Tuning a minibinder against a DUF4440 domain

The surface this binder covers runs across both helices and strands of its target, a DUF4440 domain-containing protein from Heligmosomidae. It mixes aromatic rings with charged side chains and exposed backbone. The binder has 68 residues and three helices.

Target sequence: METFYSSGNIDKLIEYYHPDAVSVDKGRNIAYGIQGIKQMYSKYFGAYGPTKFEVTDEKYQGTEDYLVLHCRCKMESKIQGAEDVRIVSIWKKHDGKWLVYHEEYSDAT

Starting binder: MSEETMKKLRRIVENYSEAFLAAKSDEEREQLFEAAKEAIEENAESGDEVQIGFHIAFQLMGLFSYVQ

Predicted starting complex, target first:
């Protein structure tokens, strides 16, 4: 049960991830490296389906080579309903390319 | 990198993602995705901002697997 956008967009999304990246869905899952993160997003695309995102409270901090994003994200999935999460993303610049090095998702409620 | 610009880029992607949800064909979704990338390029002030903006687009618009 796969759509053009779910499979193709995951491959393109993962190009922005560091090979050693870790993505943590606190209390649910930990994904290690490119293959783990790809599998995690493939599962989430299937489980959540069409989802509206509203991002608030964005804060960006960092240096020339590191960027930390904090934000709150309200998700409205047709399948899973409403969820409210806090996100931390750490981006690392290497050889002129910004790659996600770490992500964490936690319940905002 | 400018926090003001990055917030602007994220808002652009959010607006396109709403239209993406309403799209009725994969062709329309692909056209909306390409339009979002063009808007990011037009509003970003550096290559770094474009690259991060594209990632935001893939993340927010690429999470939809089943749209009507």
């Amino acid at each position: 049960m796969e759509t053009f956008y779910s499979s193709g967009n995951i491959d393109k999304l993962i190009e922005y991830y560091h090979p050693d990246a870790v993505s943590v869905d606190k209390g649910r899952n930990i994904a290690y490296g490119i293959q783990g993160i790809k599998q995690m997003y493939s599962k989430y695309f299937g489980a959540y389906g069409p989802t509206k995102f509203e991002v608030t409270d964005e804060k960006y901090q960092g240096t020339e080579d590191y960027l930390v994003l904090h934000c709150r994200c309200k998700m409205e999935s047709k399948i899973q309903g409403a969820e409210d999460v806090r996100i931390v993303s750490i981006w690392k610049k290497h050889d002129g390319k910004w790659l996600v090095y770490h992500e964490e998702y936690s319940d905002a409620t | 990198m400018s926090e003001e610009t990055m917030k602007k880029l994220r808002r652009i992607v959010e607006n396109y993602s709403e239209a993406f949800l309403a799209a009725k064909s994969d062709e329309e979704r692909e056209q909306l995705f390409e339009a979002a990338k063009e808007a990011i390029e037009e509003n970003a002030e550096s290559g770094d901002e474009v690259q991060i903006g594209f990632h935001i687009a893939f993340q927010l618009m690429g999470l939809f697997s089943y749209v009507q």

Nothing here comes from a binding measurement; every structure and outcome is predicted. Each variant is made from the running best, initially the starting binder, and compared with it. Mutations always refer to the binder.

Is there any binding penalty from M6→E, L21→V, D48→I and L60→I? Prediction: yes, a penalty. In the starting binder, M6 and L21 of helix 1 rest against the target's Y60 and P50–K52 stretch, respectively. In helix 3, D48 forms a salt bridge with target K93 and a hydrogen bond with W98, while L60 meets target F53. The variant cannot be placed reliably. Losing the salt bridge and putting charge beside an aromatic ring are both plausible costs.

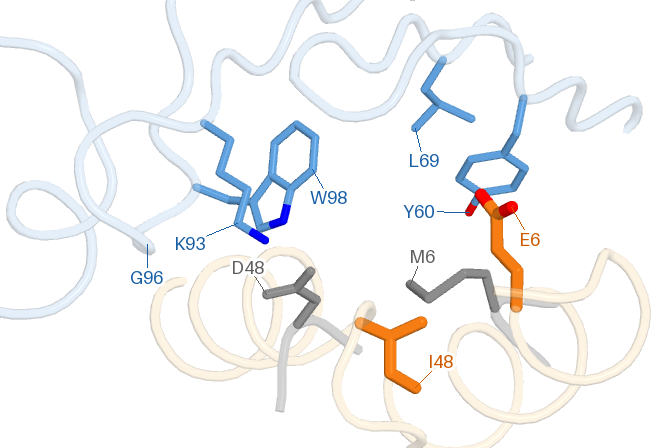
D48→I and M6→E overlaid on the earlier pose near target Y60, K93 and W98, with old side chains gray, new ones orange and target residues blue. The close-ups each come from a single predicted structure, whose polar contacts are dashed; the text counts only contacts that most of the models share.

Is the variant with E3→V and F64→T the better binder? Prediction: no, it is comparable, so the starting binder stays. In helix 1, valine keeps the glutamate's contact with target Y60. In helix 3, the small threonine still reaches target T51 but loses F53, which the phenylalanine touched. At this stage, the design apparently manages without that ring.

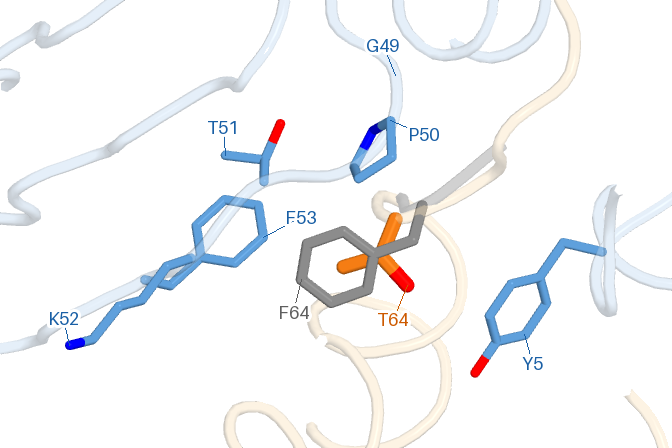
F64→T beside target T51, K52 and F53.

Is the variant with M6→L, F58→Y, Q59→E and Q68→L a poorer binder than the running best? Prediction: no, it is better, and becomes the running best. Leucine preserves the hydrophobic contact with target Y60, and in helix 3 tyrosine lies against target K12, L13 and Y16 just as phenylalanine did. Position 59 only grazes the target, and the terminal position 68 has no lasting contact, before or after. Elsewhere, binder E3 and K7 gain hydrogen bonds to the target backbone at Y60 and E58, while other hydrogen bonds disappear. No single mutation can take the credit.

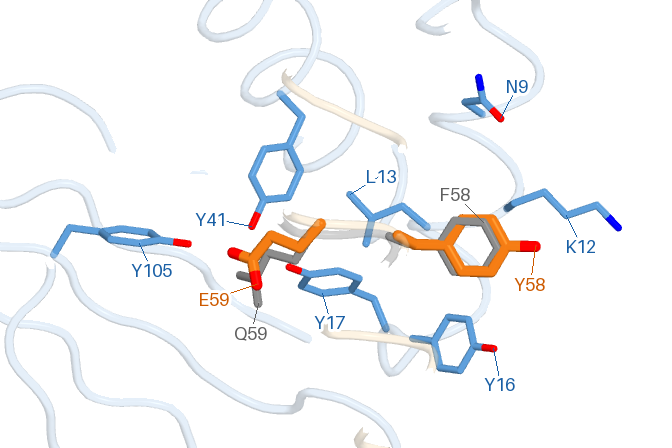
F58→Y and Q59→E among target K12, L13, Y16 and Y41.

What verdict describes the effect of L6→K, L21→F, D26→L and E30→K on binding? Prediction: decline. It is a large one, and no dependable pose emerges. The two leucines had rested against the target, L6 at Y60 and L21 at P50 and K52, while D26 and E30 of helix 2 lay by target F4. A charged lysine and a bulkier phenylalanine may be poor substitutes at those leucine contacts.

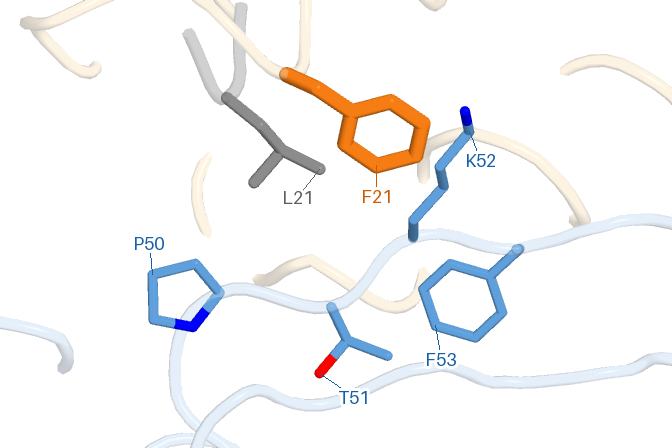
L21→F beside target P50, T51, K52 and F53.

Would S65→D with Y66→H be a gain or a loss for binding? Prediction: a loss. At the end of helix 3, serine only brushed the target, whereas aspartate hydrogen-bonds to its N9. In the tail, histidine keeps the tyrosine's contacts with target Y5 and F45. However, binder E59 now sits near target E103, and repulsion between these acids may help outweigh the new bond.

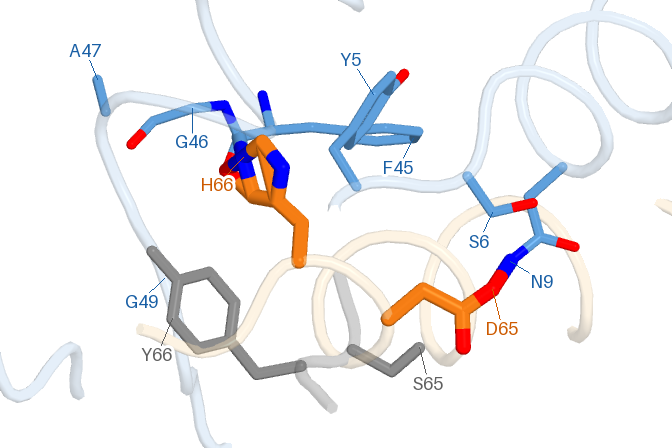
Y66→H and S65→D near target Y5, N9 and F45.

Can the variant with E14→K, L21→V, F64→Y and Y66→R out-bind the running best? Prediction: no, it falls short, and its position on the target is uncertain. In helix 1, E14 had hydrogen-bonded to the backbone of target V55, and L21 had touched P50 and K52. Binder F64 lay against target Y48 and F53, and Y66 against Y5 and F45. Lysine cannot accept a hydrogen bond as glutamate does, and the other changes shrink hydrophobic contacts or add polarity to them, so several could contribute.

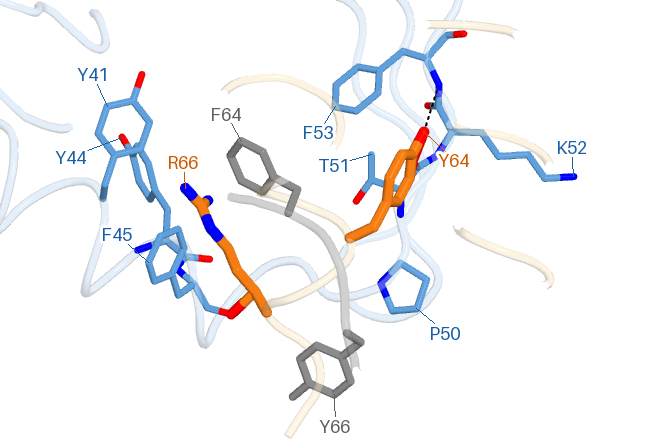
F64→Y and Y66→R near target Y41, F45 and F53.

Does K7→E carry a binding penalty? Prediction: yes, a large one, with no trustworthy pose remaining. This helix 1 lysine had lain against target E58 and hydrogen-bonded to its backbone. Glutamate cannot donate that bond and brings negative charge to an acidic neighbour, which probably explains why one mutation does so much damage.

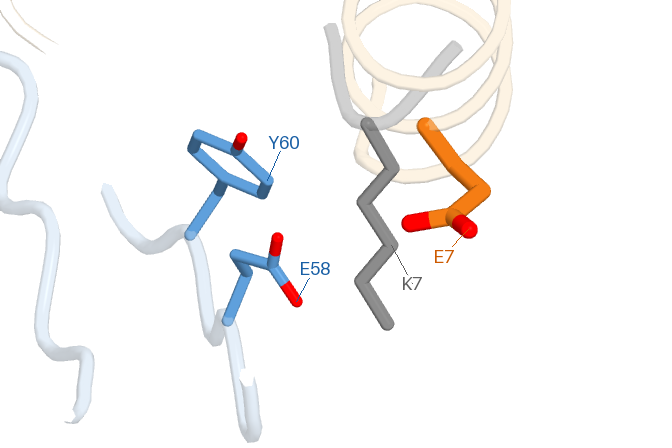
K7→E beside target E58 and Y60.

Is the variant with M1→R, E30→L, D48→W and I52→Y the better binder? Prediction: no, it is far worse, and the complex cannot be modelled with confidence. The N-terminal methionine had touched target L67 and W98, and E30 had touched target F4. In helix 3, D48 engaged target K93 and W98, with I52 against W91. Introducing large aromatics here removes the salt bridge and may crowd the target's tryptophans.

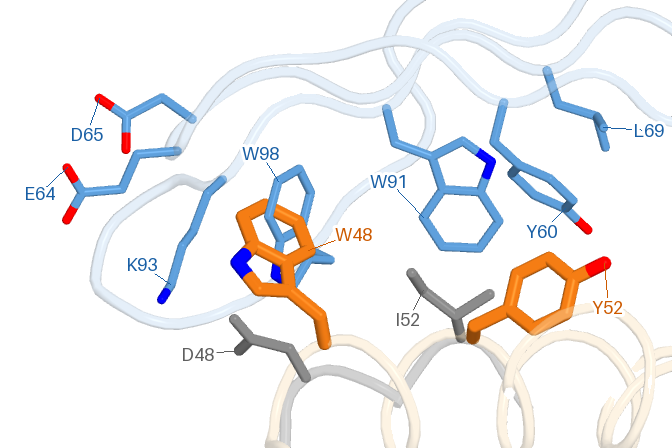
D48→W and I52→Y overlaid on the earlier pose near target W91, K93 and W98.

Is the V67→P variant a poorer binder than the running best? Prediction: no, it is better, and becomes the running best. The valine in the tail touched target T3, while proline only skims F45 and P50. Its neighbours gain more: binder F64 reaches target Y41, and L68 settles against target F45 and G49, although Y66 loses F45. Proline restricts the backbone, so it may help by holding the tail in a useful shape.

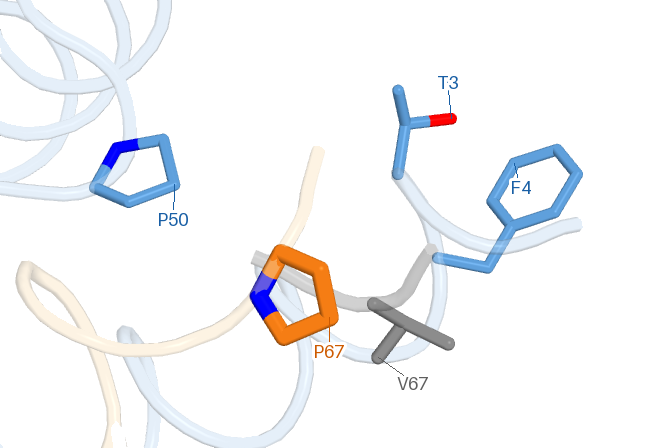
V67→P near target T3, F4 and P50.

What do M1→E, L6→V, E30→G and F64→L do to binding? Prediction: harm. The drop is large, and the pose is unresolved. Binder M1 and L6 had covered target L67, W98 and Y60 between them, while E30 was peripheral. F64 had by now nestled among target Y41, Y44, F45 and F53, where leucine would offer less surface. Since the earlier variant containing F64→T was predicted to tie, though, blaming this position alone would go too far.

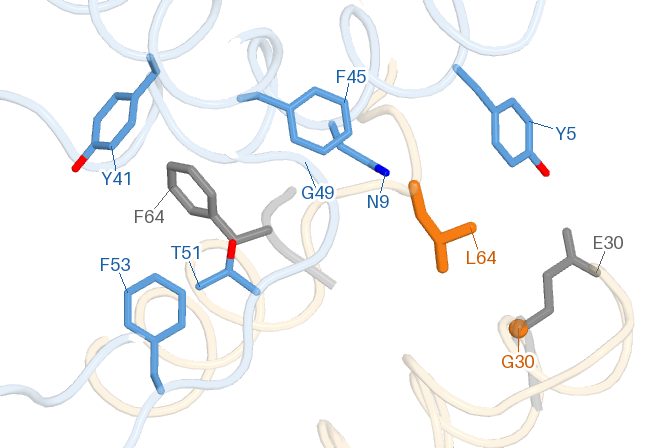
F64→L and E30→G overlaid on the earlier pose near target Y5, Y41, F45 and F53.

Would E3→D, R10→I, E14→Q and F54→M add up to a gain or a loss? Prediction: a loss. Aspartate keeps the hydrogen bond to the backbone of target Y60 but no longer lies against that residue. Isoleucine in helix 1 still touches target V55 but cannot replace the arginine's salt bridge with E58. Glutamine retains the bond to V55's backbone and adds contact with target F53 and E54, while methionine in helix 3 stays on target Y16. Binder R11 also loses its bond to V55's backbone, so weaker polar anchoring of helix 1 may be responsible.

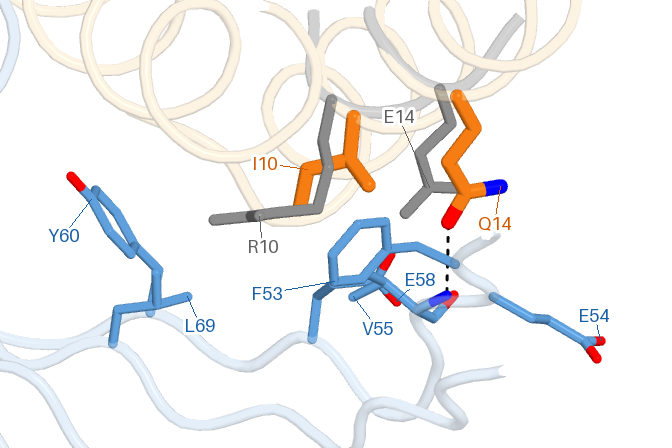
R10→I and E14→Q near target F53, E54, V55 and E58.

Can the variant with F20→A and Q31→R out-bind the running best? Prediction: yes, and it takes over. Neither position, in helices 1 and 2 respectively, keeps steady contact with the target before or after. Elsewhere, binder K7 regains a bond to the backbone of target E58 that had lapsed with V67→P, and binder E14 and F64 pick up target E54 and T51. Binder R10 loses its salt bridge with E58, so that pairing seems dispensable. The benefit is probably indirect, and the contacts do not reveal its origin.

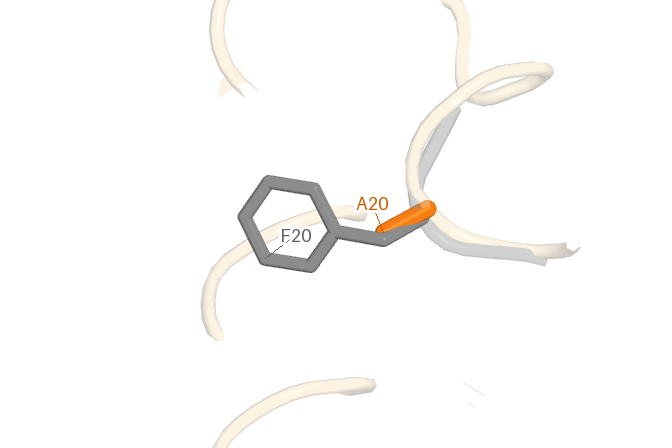
F20→A, with no target residue near enough to be drawn.

Is there a binding penalty for Q51→R with L63→M? Prediction: yes, a heavy one, leaving no credible pose. Both sit in helix 3. Q51 had hydrogen-bonded to the target backbone at G96 and W98, and L63 had fitted among target S6, I10, Y41 and F45. Arginine is longer and lacks glutamine's hydrogen-bond acceptor, while methionine trades a branched shape for a flexible one. Either could spoil a close fit.

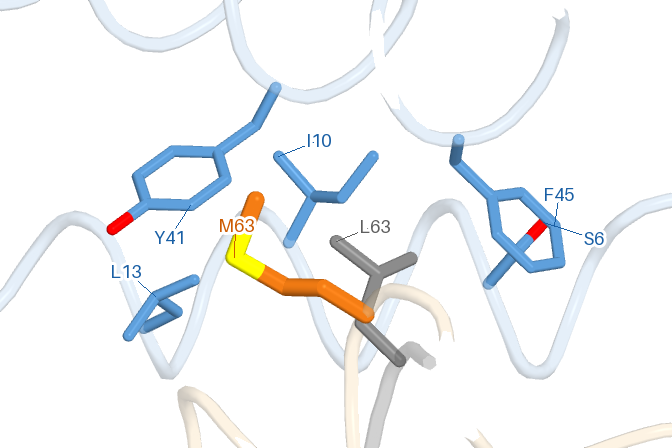
L63→M overlaid on the earlier pose among target S6, I10, Y41 and F45.

Is the variant with R10→S and Y66→M the better binder? Prediction: no, it is worse. Serine gives up the arginine's contact with target V55 and only just reaches E58 and Y60. Methionine stays against target Y5, but without an aromatic ring, and binder F64 trades target Y41 for Y48. Reduced coverage at either mutated site could account for the decline.

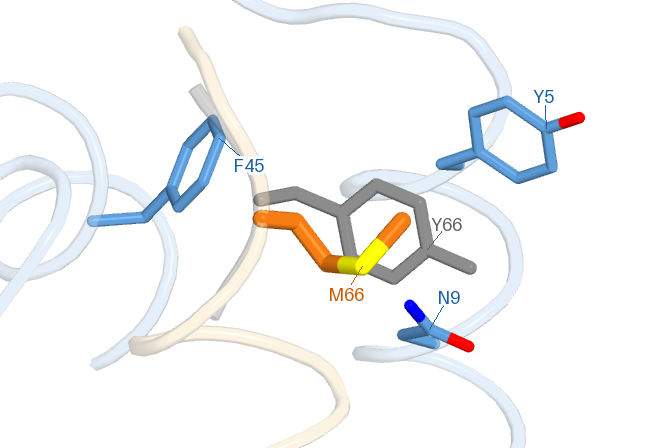
Y66→M near target Y5, N9 and F45.

Is the variant with E3→N, D48→Q, Q51→E and G62→N a poorer binder than the running best? Prediction: yes, far poorer. N3 preserves the contacts with target Y60, and N62 in helix 3 hydrogen-bonds to target N9, as the glycine backbone did, while also touching Y5. But neutral Q48 loses the salt bridge with target K93 and the hydrogen bond with W98. E51 keeps its bond to W98's backbone and touches target K97, yet loses G96. Binder K7 also loses its bond to target E58. These missing polar links are a likely cause.

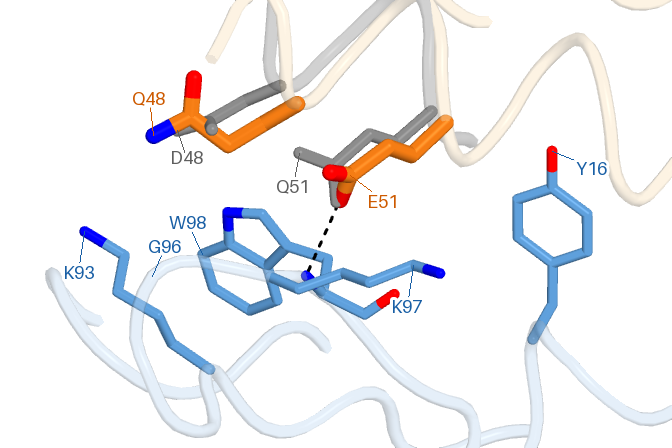
Q51→E and D48→Q near target K93, G96, K97 and W98.

Which verdict sums up the effect of P67→R on binding? Prediction: decline. The fall is steep, although arginine, like proline, makes only glancing contact with target P50. Direct contacts explain little here. As with the earlier move from valine, the result suggests that proline's value lies in shaping the tail.

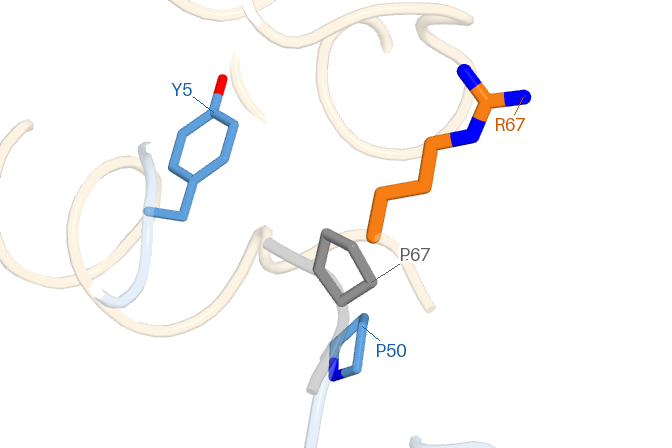
P67→R near target Y5 and P50.

Would L63→P be a gain or a loss for binding? Prediction: a large loss, with no reliable placement on the target. Proline removes the leucine that sat among target S6, I10, Y41 and F45. It also lacks the backbone hydrogen a helix needs, so it probably distorts helix 3 as well as vacating the pocket.

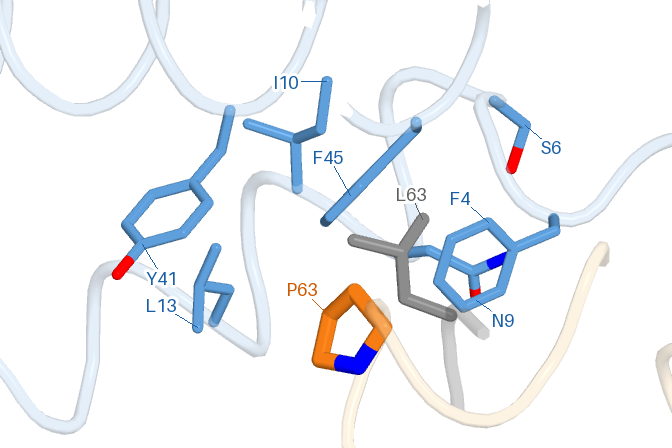
L63→P among target S6, I10, Y41 and F45.

The overall best carries M6→L, F20→A, Q31→R, F58→Y, Q59→E, V67→P and Q68→L. It is predicted to bind far better than the starting design, with a confidently modelled interface.

Final binder: MSEETLKKLRRIVENYSEAALAAKSDEERERLFEAAKEAIEENAESGDEVQIGFHIAYELMGLFSYPL

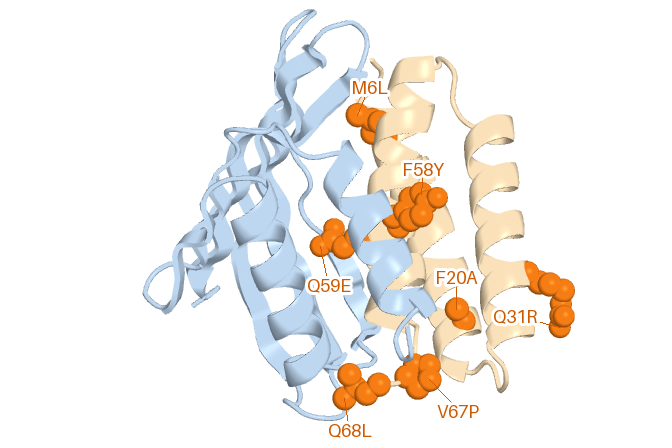
The whole final complex, with the target pale blue, the binder pale orange and side chains that differ from the start shown as orange spheres.

So what does this target want? Along helix 1, the predictions favor a positive hydrogen-bond donor at position 7 facing target E58, and leucines at 6 and 21 against target Y60 and P50–K52. Binder R10, R11 and E14 hold the target strand around V55. In helix 3, they favor keeping the acidic D48 for target K93 and W98, and the amide of Q51 for the backbone nearby. Binder H55 and Y58 supply rings against target Y16, while L63 and F64 fill the hydrophobic patch around target Y41 and F45. The tail is modelled to do best with an aromatic Y66 against target Y5, then proline and leucine.

The evidence is clearest for positions 7, 63 and 67, which were each changed alone; the rest comes from contacts and grouped mutations. The predictions favor avoiding an acid at 7, a proline at 63 and the loss of proline at 67. More tentatively, they discourage charge at 6, bulky aromatics at 48 and 52, and removing the negative charge that faces target K93.